# Editing an antibody against an archaeal winged-helix protein

The target is a DprA winged helix domain-containing protein from a Thermoprotei archaeon, possibly just one domain of it.

Target sequence: MIDPLKLLNTLHSLSAVDEARAVSLNQLSRILGVDPRELEEPLHILHAMEYVIIKGTRVYLSELGILKISSTFC

Starting antibody Fv, with heavy and light chains each numbered sequentially: VH: EVQLVESGAEVKKPGSSVKVSCKASGGTFKNYPITWVRQAPGQGLEWVGGFEILRGTANYAQKFQGRVTITADESTSTAYMELTSLTSEDTAVYYCARVDVVTAFGLDPWGQGTLVTVSS VL: DIQLTQSPSSLSASVGDRVTITCQASQDNSNVLNWYQQKPGKAPNLLIYDADNLYTGVPSRFRGSGSGTDFTFTISSLQPEDIATYYCQQYDKGPWTFGQGTRLEIK

The predicted pose of the binder on its target:
Amino acid sequence: MIDPLKLLNTLHSLSAVDEARAVSLNQLSRILGVDPRELEEPLHILHAMEYVIIKGTRVYLSELGILKISSTFC
Amino acid sequence: EVQLVESGAEVKKPGSSVKVSCKASGGTFKNYPITWVRQAPGQGLEWVGGFEILRGTANYAQKFQGRVTITADESTSTAYMELTSLTSEDTAVYYCARVDVVTAFGLDPWGQGTLVTVSS
Amino acid sequence: DIQLTQSPSSLSASVGDRVTITCQASQDNSNVLNWYQQKPGKAPNLLIYDADNLYTGVPSRFRGSGSGTDFTFTISSLQPEDIATYYCQQYDKGPWTFGQGTRLEIK
Repeated sequence: MIDPLKLLNTLHSLSAVDEARAVSLNQLSRILGVDPRELEEPLHILHAMEYVIIKGTRVYLSELGILKISSTFC
Repeated sequence: EVQLVESGAEVKKPGSSVKVSCKASGGTFKNYPITWVRQAPGQGLEWVGGFEILRGTANYAQKFQGRVTITADESTSTAYMELTSLTSEDTAVYYCARVDVVTAFGLDPWGQGTLVTVSS
Repeated sequence: DIQLTQSPSSLSASVGDRVTITCQASQDNSNVLNWYQQKPGKAPNLLIYDADNLYTGVPSRFRGSGSGTDFTFTISSLQPEDIATYYCQQYDKGPWTFGQGTRLEIK
């Protein structure tokens, strides 16, 4: 499974910071070089922590997610 | 492969309570929310409530607020739904289901269902 | 709360027919709609997610489409094993809402 923090950082690198810039699960799996099903567990963790917002099959960072990245990867 | 196995059928009197269990096997229990959906005989599907294990929080449909309690025990990989003050209108099959965030919060898998019959 | 209204509530069709079921949402929920099949005495099975994505292992004769408030489920060529009740479903941060169901029978 992909490290949830790596997934969070990938979303930030793609500028997925609001609904208009949300990224599809297929795009994420291609960028990370993994099967889309490998995204299930890390996405659930990030969603439960409220770091991401999921609409259908598209994902973007919440305000908390953006703050988490700023505090972790300065 | 994840499987959800529910407790056996129950026959209850009006005014009593029922507690249905849902045991998960073959997966990481705490990383997936569990939700409960019921179906009265010949009727459609109705959401009852769910539990987010990672946060330790439950949420309930407004219709059941105050009568339902949903909990989970990580050590046994088991979720529970307790419904109180039963009436004949609560006669239904009660399903647990795992929430899948990559299928637009689709429900897969489902337990086999627990029939709860409320009669005097 | 989003309400989902399915049409028709029941229908009969012959093997090989094209079957169409609709689901109308009371509000636009950003095209998030799933479809389930429930055979008698069994739990529902997920068929289609996010309006038009076929779930793993589901036959290609099943198709979903639609956006906004209007969604359609189609079986291109009805088979005997497709006798079931079909439900649409949506999720908006806690409430799972289901349509009333459409019971499909073979003539």

All structures and outcomes here are computed predictions, and none has been measured.

## Heavy-chain N31L + light-chain V32Y

Heavy-chain Asn31, in CDR-H1, hydrogen-bonds to the target's Glu41, rests against Ile45 and reaches His44 through a backbone hydrogen bond. Light-chain Val32 touches a target loop at Gly56.

Here's the takeaway for N31L + V32Y: predicted binding deteriorates sharply. The variant has no reliable placement on the target. Tyrosine may be too bulky beside that loop, but the two edits can't be separated here.

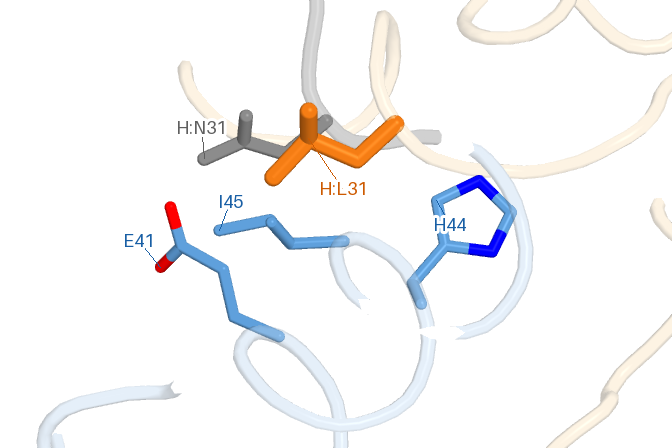
Heavy-chain N31L near target Glu41, His44 and Ile45, with the old side chain in gray, the new one in orange and target residues in blue. Only one of the repeated predictions is pictured each time, with dashes for its possible hydrogen bonds; a bond that most other predictions lack is treated as absent in the text.

## Heavy-chain N31V + G56D

This variant changes the same Asn31, along with heavy-chain Gly56, a CDR-H2 residue with no lasting target contact.

In the N31V + G56D variant, the modelled hold on the target is stronger. Val31 lies against target Glu41 and His44, while Asp56 still makes no consistent contact. Heavy-chain Tyr32 gains contact with Glu41 and the Val101 backbone bonds to His44, although Pro33 eases away from that histidine. The loops may sit better on the helix, but neither edit can claim sole credit. Both enter the parent sequence, the best design so far.

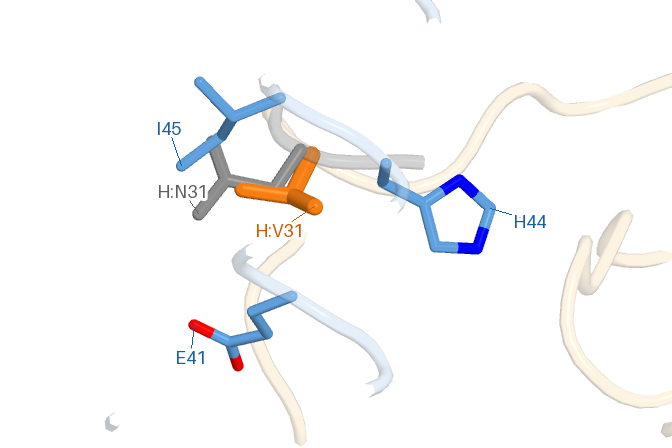
Heavy-chain N31V with target Glu41, His44 and Ile45.

## Heavy-chain D100Q + F105M

In CDR-H3, Asp100 hydrogen-bonds to target His44 but sits near the similarly charged Glu40. Phe105 rests on target His47 and Ile54.

Binding-wise, the D100Q + F105M variant is predicted to be severely impaired, and it finds no dependable pose. Glutamine removes a charge conflict, so the suspicion falls more naturally on trading a flat ring for flexible methionine. Either edit could be responsible.

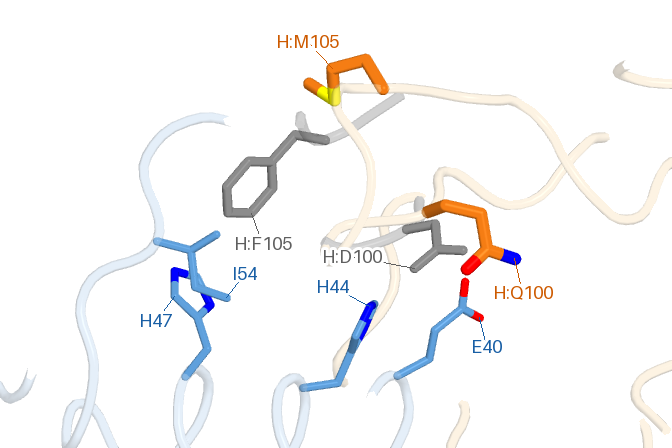
Heavy-chain D100Q + F105M with target Glu40, His44, His47 and Ile54.

## Heavy-chain P33N + light-chain D50I

Heavy-chain Pro33 only grazes target His44. Light-chain Asp50, in CDR-L2, sits against target Gly56 and Thr57, hydrogen-bonding to both the backbone and side chain of Thr57.

P33N + D50I vs. the parent sequence on predicted binding: a large advantage to the parent. The variant's position on the target is uncertain. Isoleucine's side chain cannot make aspartate's hydrogen bonds, and losing proline may also loosen CDR-H1.

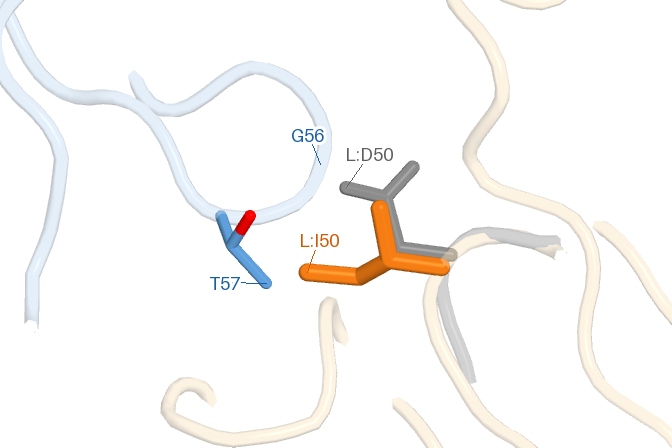
Light-chain D50I, overlaid on the parent's pose, with target Gly56 and Thr57.

## Heavy-chain F105T

Here Phe105 changes alone. Its ring bridges His47 on the target's helix and Ile54 on a strand.

The takeaway for F105T: computed binding drops steeply, with no credible pose remaining. This single edit shows that position 105 matters. Small, polar threonine probably cannot cover the patch that phenylalanine does.

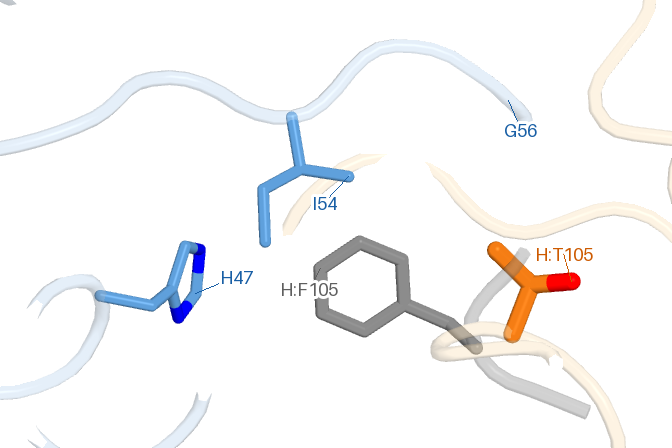
Heavy-chain F105T, overlaid on the parent's pose, with target His47, Ile54 and Gly56.

## Heavy-chain F105H + light-chain D50N

These edits are more conservative. Histidine keeps a ring where Phe105 meets target His47 and Ile54, and asparagine keeps the shape of Asp50 beside target Thr57.

In the F105H + D50N variant, the expected hold is much weaker, and the antibody again lacks a settled placement. A smaller, more polar ring may be inadequate, the light chain may need its carboxylate, or both.

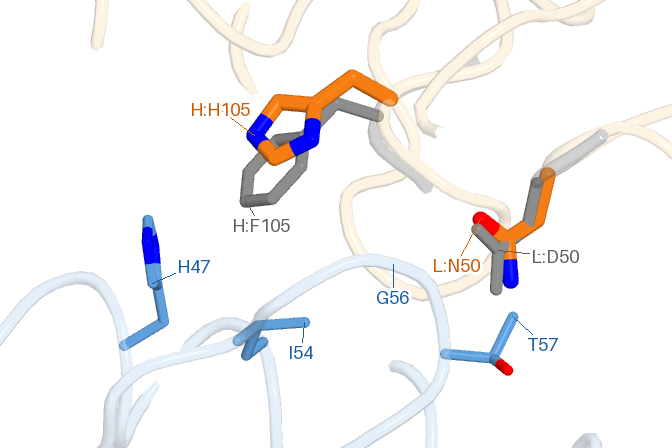
Light-chain D50N and heavy-chain F105H with target His47, Ile54, Gly56 and Thr57.

## Heavy-chain Y32W + L54I

Tyr32 hydrogen-bonds to target Glu40 and also touches Glu41 and His44. Leu54, in CDR-H2, covers target Ile45 and Ala48.

Binding-wise, Y32W + L54I is predicted to be impaired. Trp32 still touches Glu40 and His44 but loses the hydrogen bond and the Glu41 contact. Ile54 keeps leucine's partners and adds His44, while heavy-chain Val101 slips off the target's own Ile54. The few added contacts apparently don't make up for these losses.

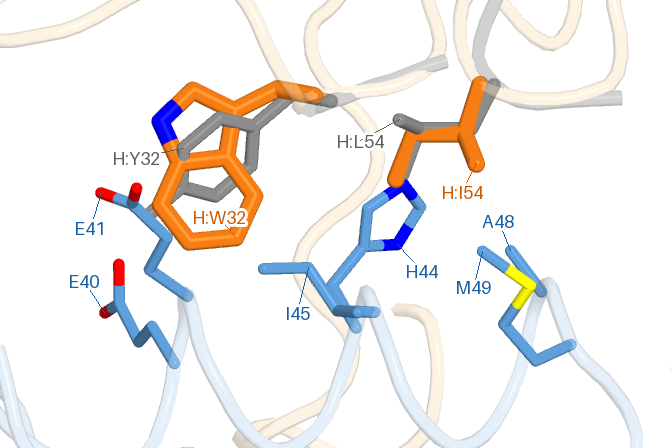
Heavy-chain Y32W + L54I with target Glu40, Glu41, His44, Ile45, Ala48 and Met49.

## Heavy-chain D100N

This edit swaps Asp100, which bonds to target His44 and lies close to Glu40, for a neutral residue of nearly the same shape.

D100N vs. the parent sequence on predicted binding: advantage to the variant. Asn100 gives up the His44 bond, but now touches Glu40 and hydrogen-bonds to it. The likely gain comes from replacing a repelling charge with a hydrogen-bond donor. D100N is carried forward.

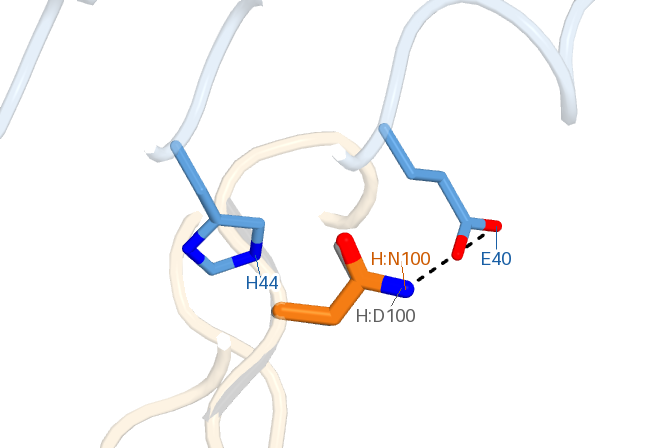
Heavy-chain D100N with target Glu40 and His44.

## Light-chain Y49Q + N53Y

Tyr49, a framework residue, leans on target Thr57. Asn53, in CDR-L2, just brushes the same threonine.

Here's the takeaway for Y49Q + N53Y: modelled binding deteriorates badly. Gln49 makes no lasting contact, and Tyr53 only skims target Asn26. Heavy-chain contacts shuffle too, with Tyr32 and Asn100 losing their close fit against Glu40. Removing support at Thr57 may shift the whole antibody.

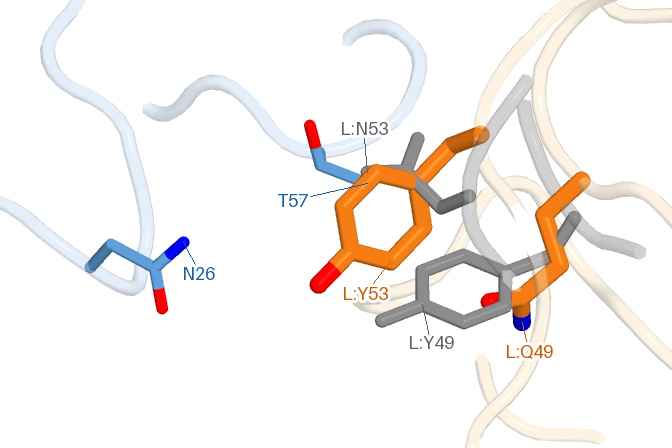
Light-chain Y49Q + N53Y with target Asn26 and Thr57.

## Heavy-chain P33R + V101L

Pro33 has only a glancing contact with target His44. Val101 nestles among target Leu43, His44 and Ile54, with a backbone hydrogen bond to His44.

In the P33R + V101L variant, the predicted hold is essentially unchanged. Arg33 lies against His44, and Leu101 extends to His47 while keeping valine's contacts. However, heavy-chain Tyr32 loses Glu40, including its hydrogen bond. Gains and losses may cancel, and the parent sequence stays.

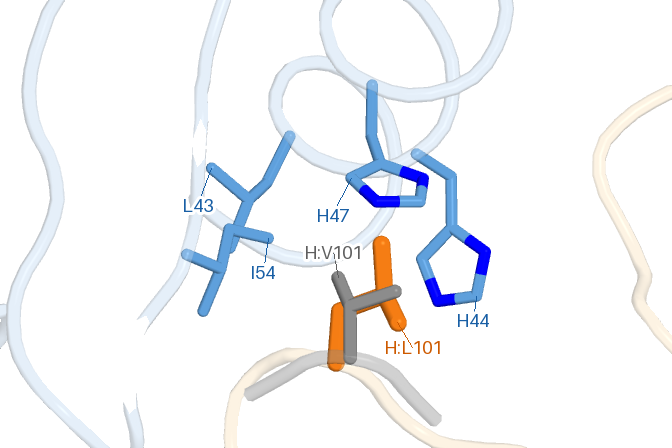
Heavy-chain V101L with target Leu43, His44, His47 and Ile54.

## Heavy-chain Y32F + V102E

Tyr32 hydrogen-bonds to target Glu40 and rests against Glu41 and His44. Val102 touches target Leu25 and Glu40.

Binding-wise, Y32F + V102E is computed to be heavily impaired. Phe32 keeps the ring contacts but has no hydroxyl to bond with. Glu102 leaves Leu25 and puts a negative charge beside Glu40, which heavy-chain Asn100 also releases. Repulsion is a plausible cause, echoing the D100N result, though the missing hydroxyl may contribute.

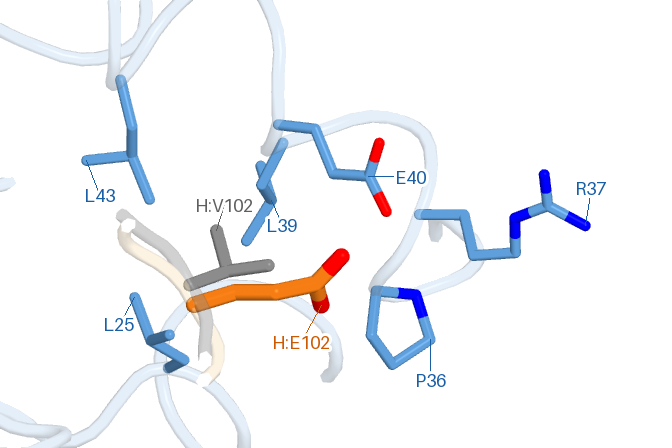
Heavy-chain V102E with target Leu25, Pro36, Arg37, Leu39, Glu40 and Leu43.

## Heavy-chain N100S + V101L

Asn100 touches and hydrogen-bonds to target Glu40. Next door, Val101 contacts target Leu43, His44 and Ile54.

N100S + V101L vs. the parent sequence on predicted binding: the variant wins. Ser100 keeps a hydrogen bond to Glu40. Leu101 adds His47, and its backbone now bonds to Glu40 instead of His44. Heavy-chain Val99 takes up a backbone bond to His44, while Tyr32 loses its bond to Glu40.

Leucine may fill the site better, with the smaller serine letting the loop settle. V101L brought no net gain alongside P33R, so the credit goes to the pair. Both edits join the parent sequence.

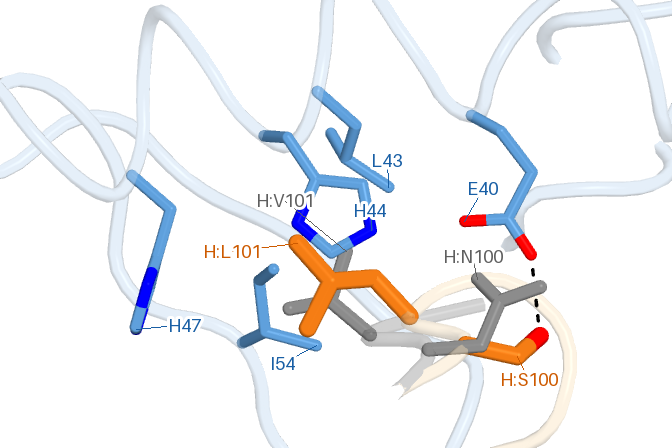
Heavy-chain N100S + V101L with target Glu40, Leu43, His44, His47 and Ile54.

## Heavy-chain V102W + light-chain D50S

Heavy-chain Val102 now touches target Leu25, Leu39 and Glu40. Light-chain Asp50 still hydrogen-bonds to target Thr57.

The takeaway for V102W + D50S: predicted binding falls a long way. Trp102 trades Leu39 for Pro36 and gains a backbone bond to Glu40. Ser50 loses the Thr57 bonds and hardly reaches the loop. That lost attachment is a likely cost, although tryptophan's bulk could also hurt.

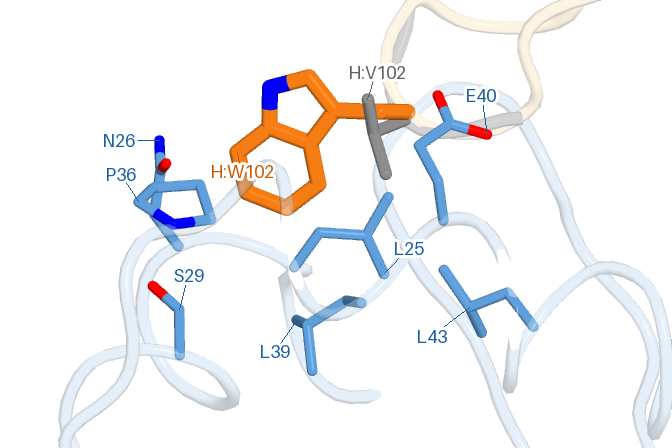
Heavy-chain V102W with target Leu25, Asn26, Ser29, Pro36, Leu39, Glu40 and Leu43.

## Heavy-chain A104R + light-chain D50N

Heavy-chain Ala104 sits against target Gly56, in the same loop that light-chain Asp50 holds at Thr57.

In the A104R + D50N variant, the modelled hold is far weaker. Arg104 bonds to the backbone of target Ile54, but heavy-chain Phe105 loses both His47 and Ile54. Asn50 stays against the loop without its hydrogen bonds. Arginine may displace the phenylalanine just as the light chain's grip loosens.

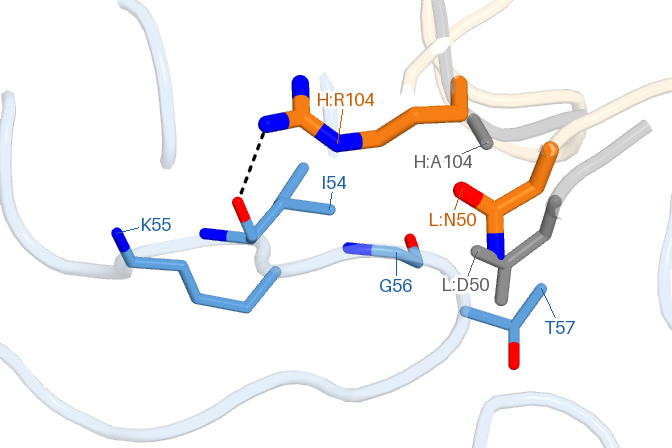
Heavy-chain A104R and light-chain D50N with target Ile54, Lys55, Gly56 and Thr57.

## Heavy-chain L101M + A104L

Leu101 lies among target Leu43, His44, His47 and Ile54, with its backbone bonded to Glu40. Ala104 touches only target Gly56.

Binding-wise, L101M + A104L is predicted to be greatly impaired. Met101 keeps all of leucine's partners, and Leu104 adds Thr57. Yet three neighbors lose target contacts: heavy-chain Val102 with Leu25, heavy-chain Phe105 with Ile54, and light-chain Tyr49 with Thr57. As with arginine, extra bulk at 104 may pry the surfaces apart, though methionine isn't ruled out.

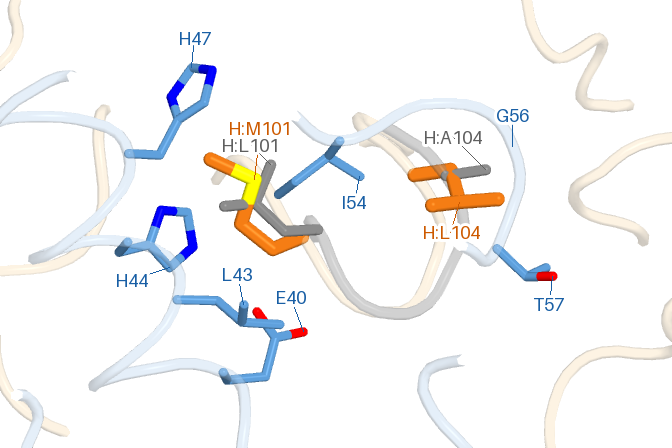
Heavy-chain L101M + A104L with target Glu40, Leu43, His44, His47, Ile54, Gly56 and Thr57.

## Heavy-chain V31L

Val31 rests against target Glu41 and His44, and this edit lengthens it by one carbon.

V31L vs. the parent sequence on predicted binding: about a tie. Leu31 touches Glu41 and Ile45 and bonds to His44 through its backbone, while heavy-chain Val99 loses its close fit with His44. The parent is kept. Leucine's tolerance here suggests that light-chain V32Y drove the loss in N31L + V32Y, although the background has since changed.

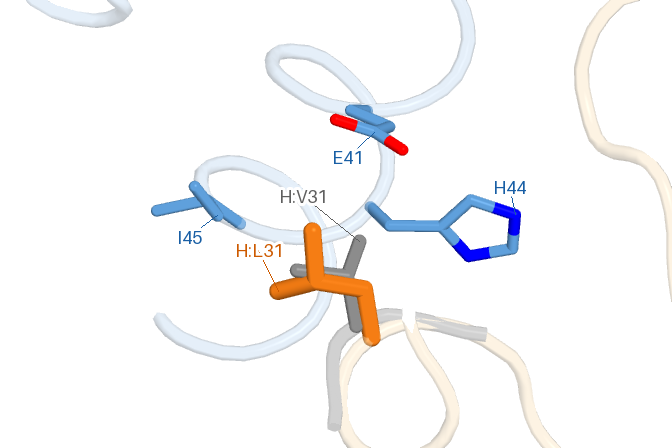
Heavy-chain V31L with target Glu41, His44 and Ile45.

## The resulting design

The best design carries heavy-chain N31V + G56D + D100S + V101L and the original light chain. Its interface is confidently modelled, and its predicted binding is far better than the start's.

Final sequence: VH: EVQLVESGAEVKKPGSSVKVSCKASGGTFKVYPITWVRQAPGQGLEWVGGFEILRDTANYAQKFQGRVTITADESTSTAYMELTSLTSEDTAVYYCARVSLVTAFGLDPWGQGTLVTVSS VL: DIQLTQSPSSLSASVGDRVTITCQASQDNSNVLNWYQQKPGKAPNLLIYDADNLYTGVPSRFRGSGSGTDFTFTISSLQPEDIATYYCQQYDKGPWTFGQGTRLEIK

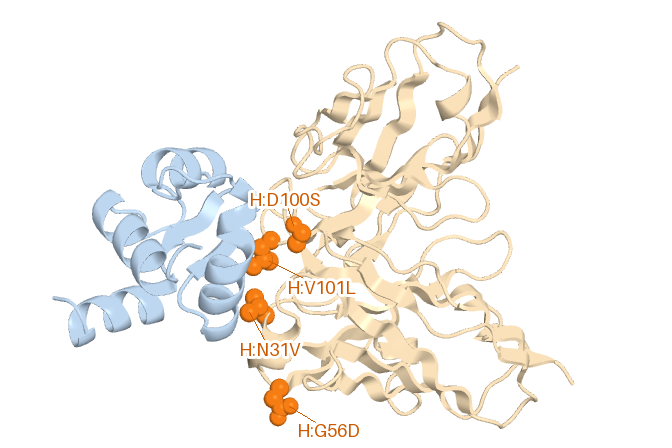
The whole final complex, with the target in pale blue, the binder in pale orange and side chains that differ from the start as orange spheres.

## What this target wants from a binder

Along the target helix from Glu40 to Ala48, the predictions favor neutral hydrogen-bond donors and well-fitted nonpolar side chains. Heavy-chain position 100 does well with asparagine or serine facing Glu40. Leu101, paired with Ser100, covers Leu43, His44, His47 and Ile54, while Val102 meets Leu25 and Leu39. Phe105 is worth keeping, since threonine alone causes a large predicted loss and neither paired substitute succeeds.

Elsewhere on the heavy chain, position 31 accepts valine or leucine, and the best design keeps Tyr32 against Glu40, Glu41 and His44. Leu54 covers Ile45 and Ala48, and Arg55 forms a salt bridge with target Glu50.

At the target's Gly56–Thr57 loop, the predictions favor small residues at heavy-chain 104 and light-chain 32, with light-chain Tyr49 and Asp50 holding Thr57. This evidence comes from paired edits, so it is less certain. Overall, the models argue against placing negative charge near Glu40, crowding Gly56, or giving up the hydrogen bonds to Thr57.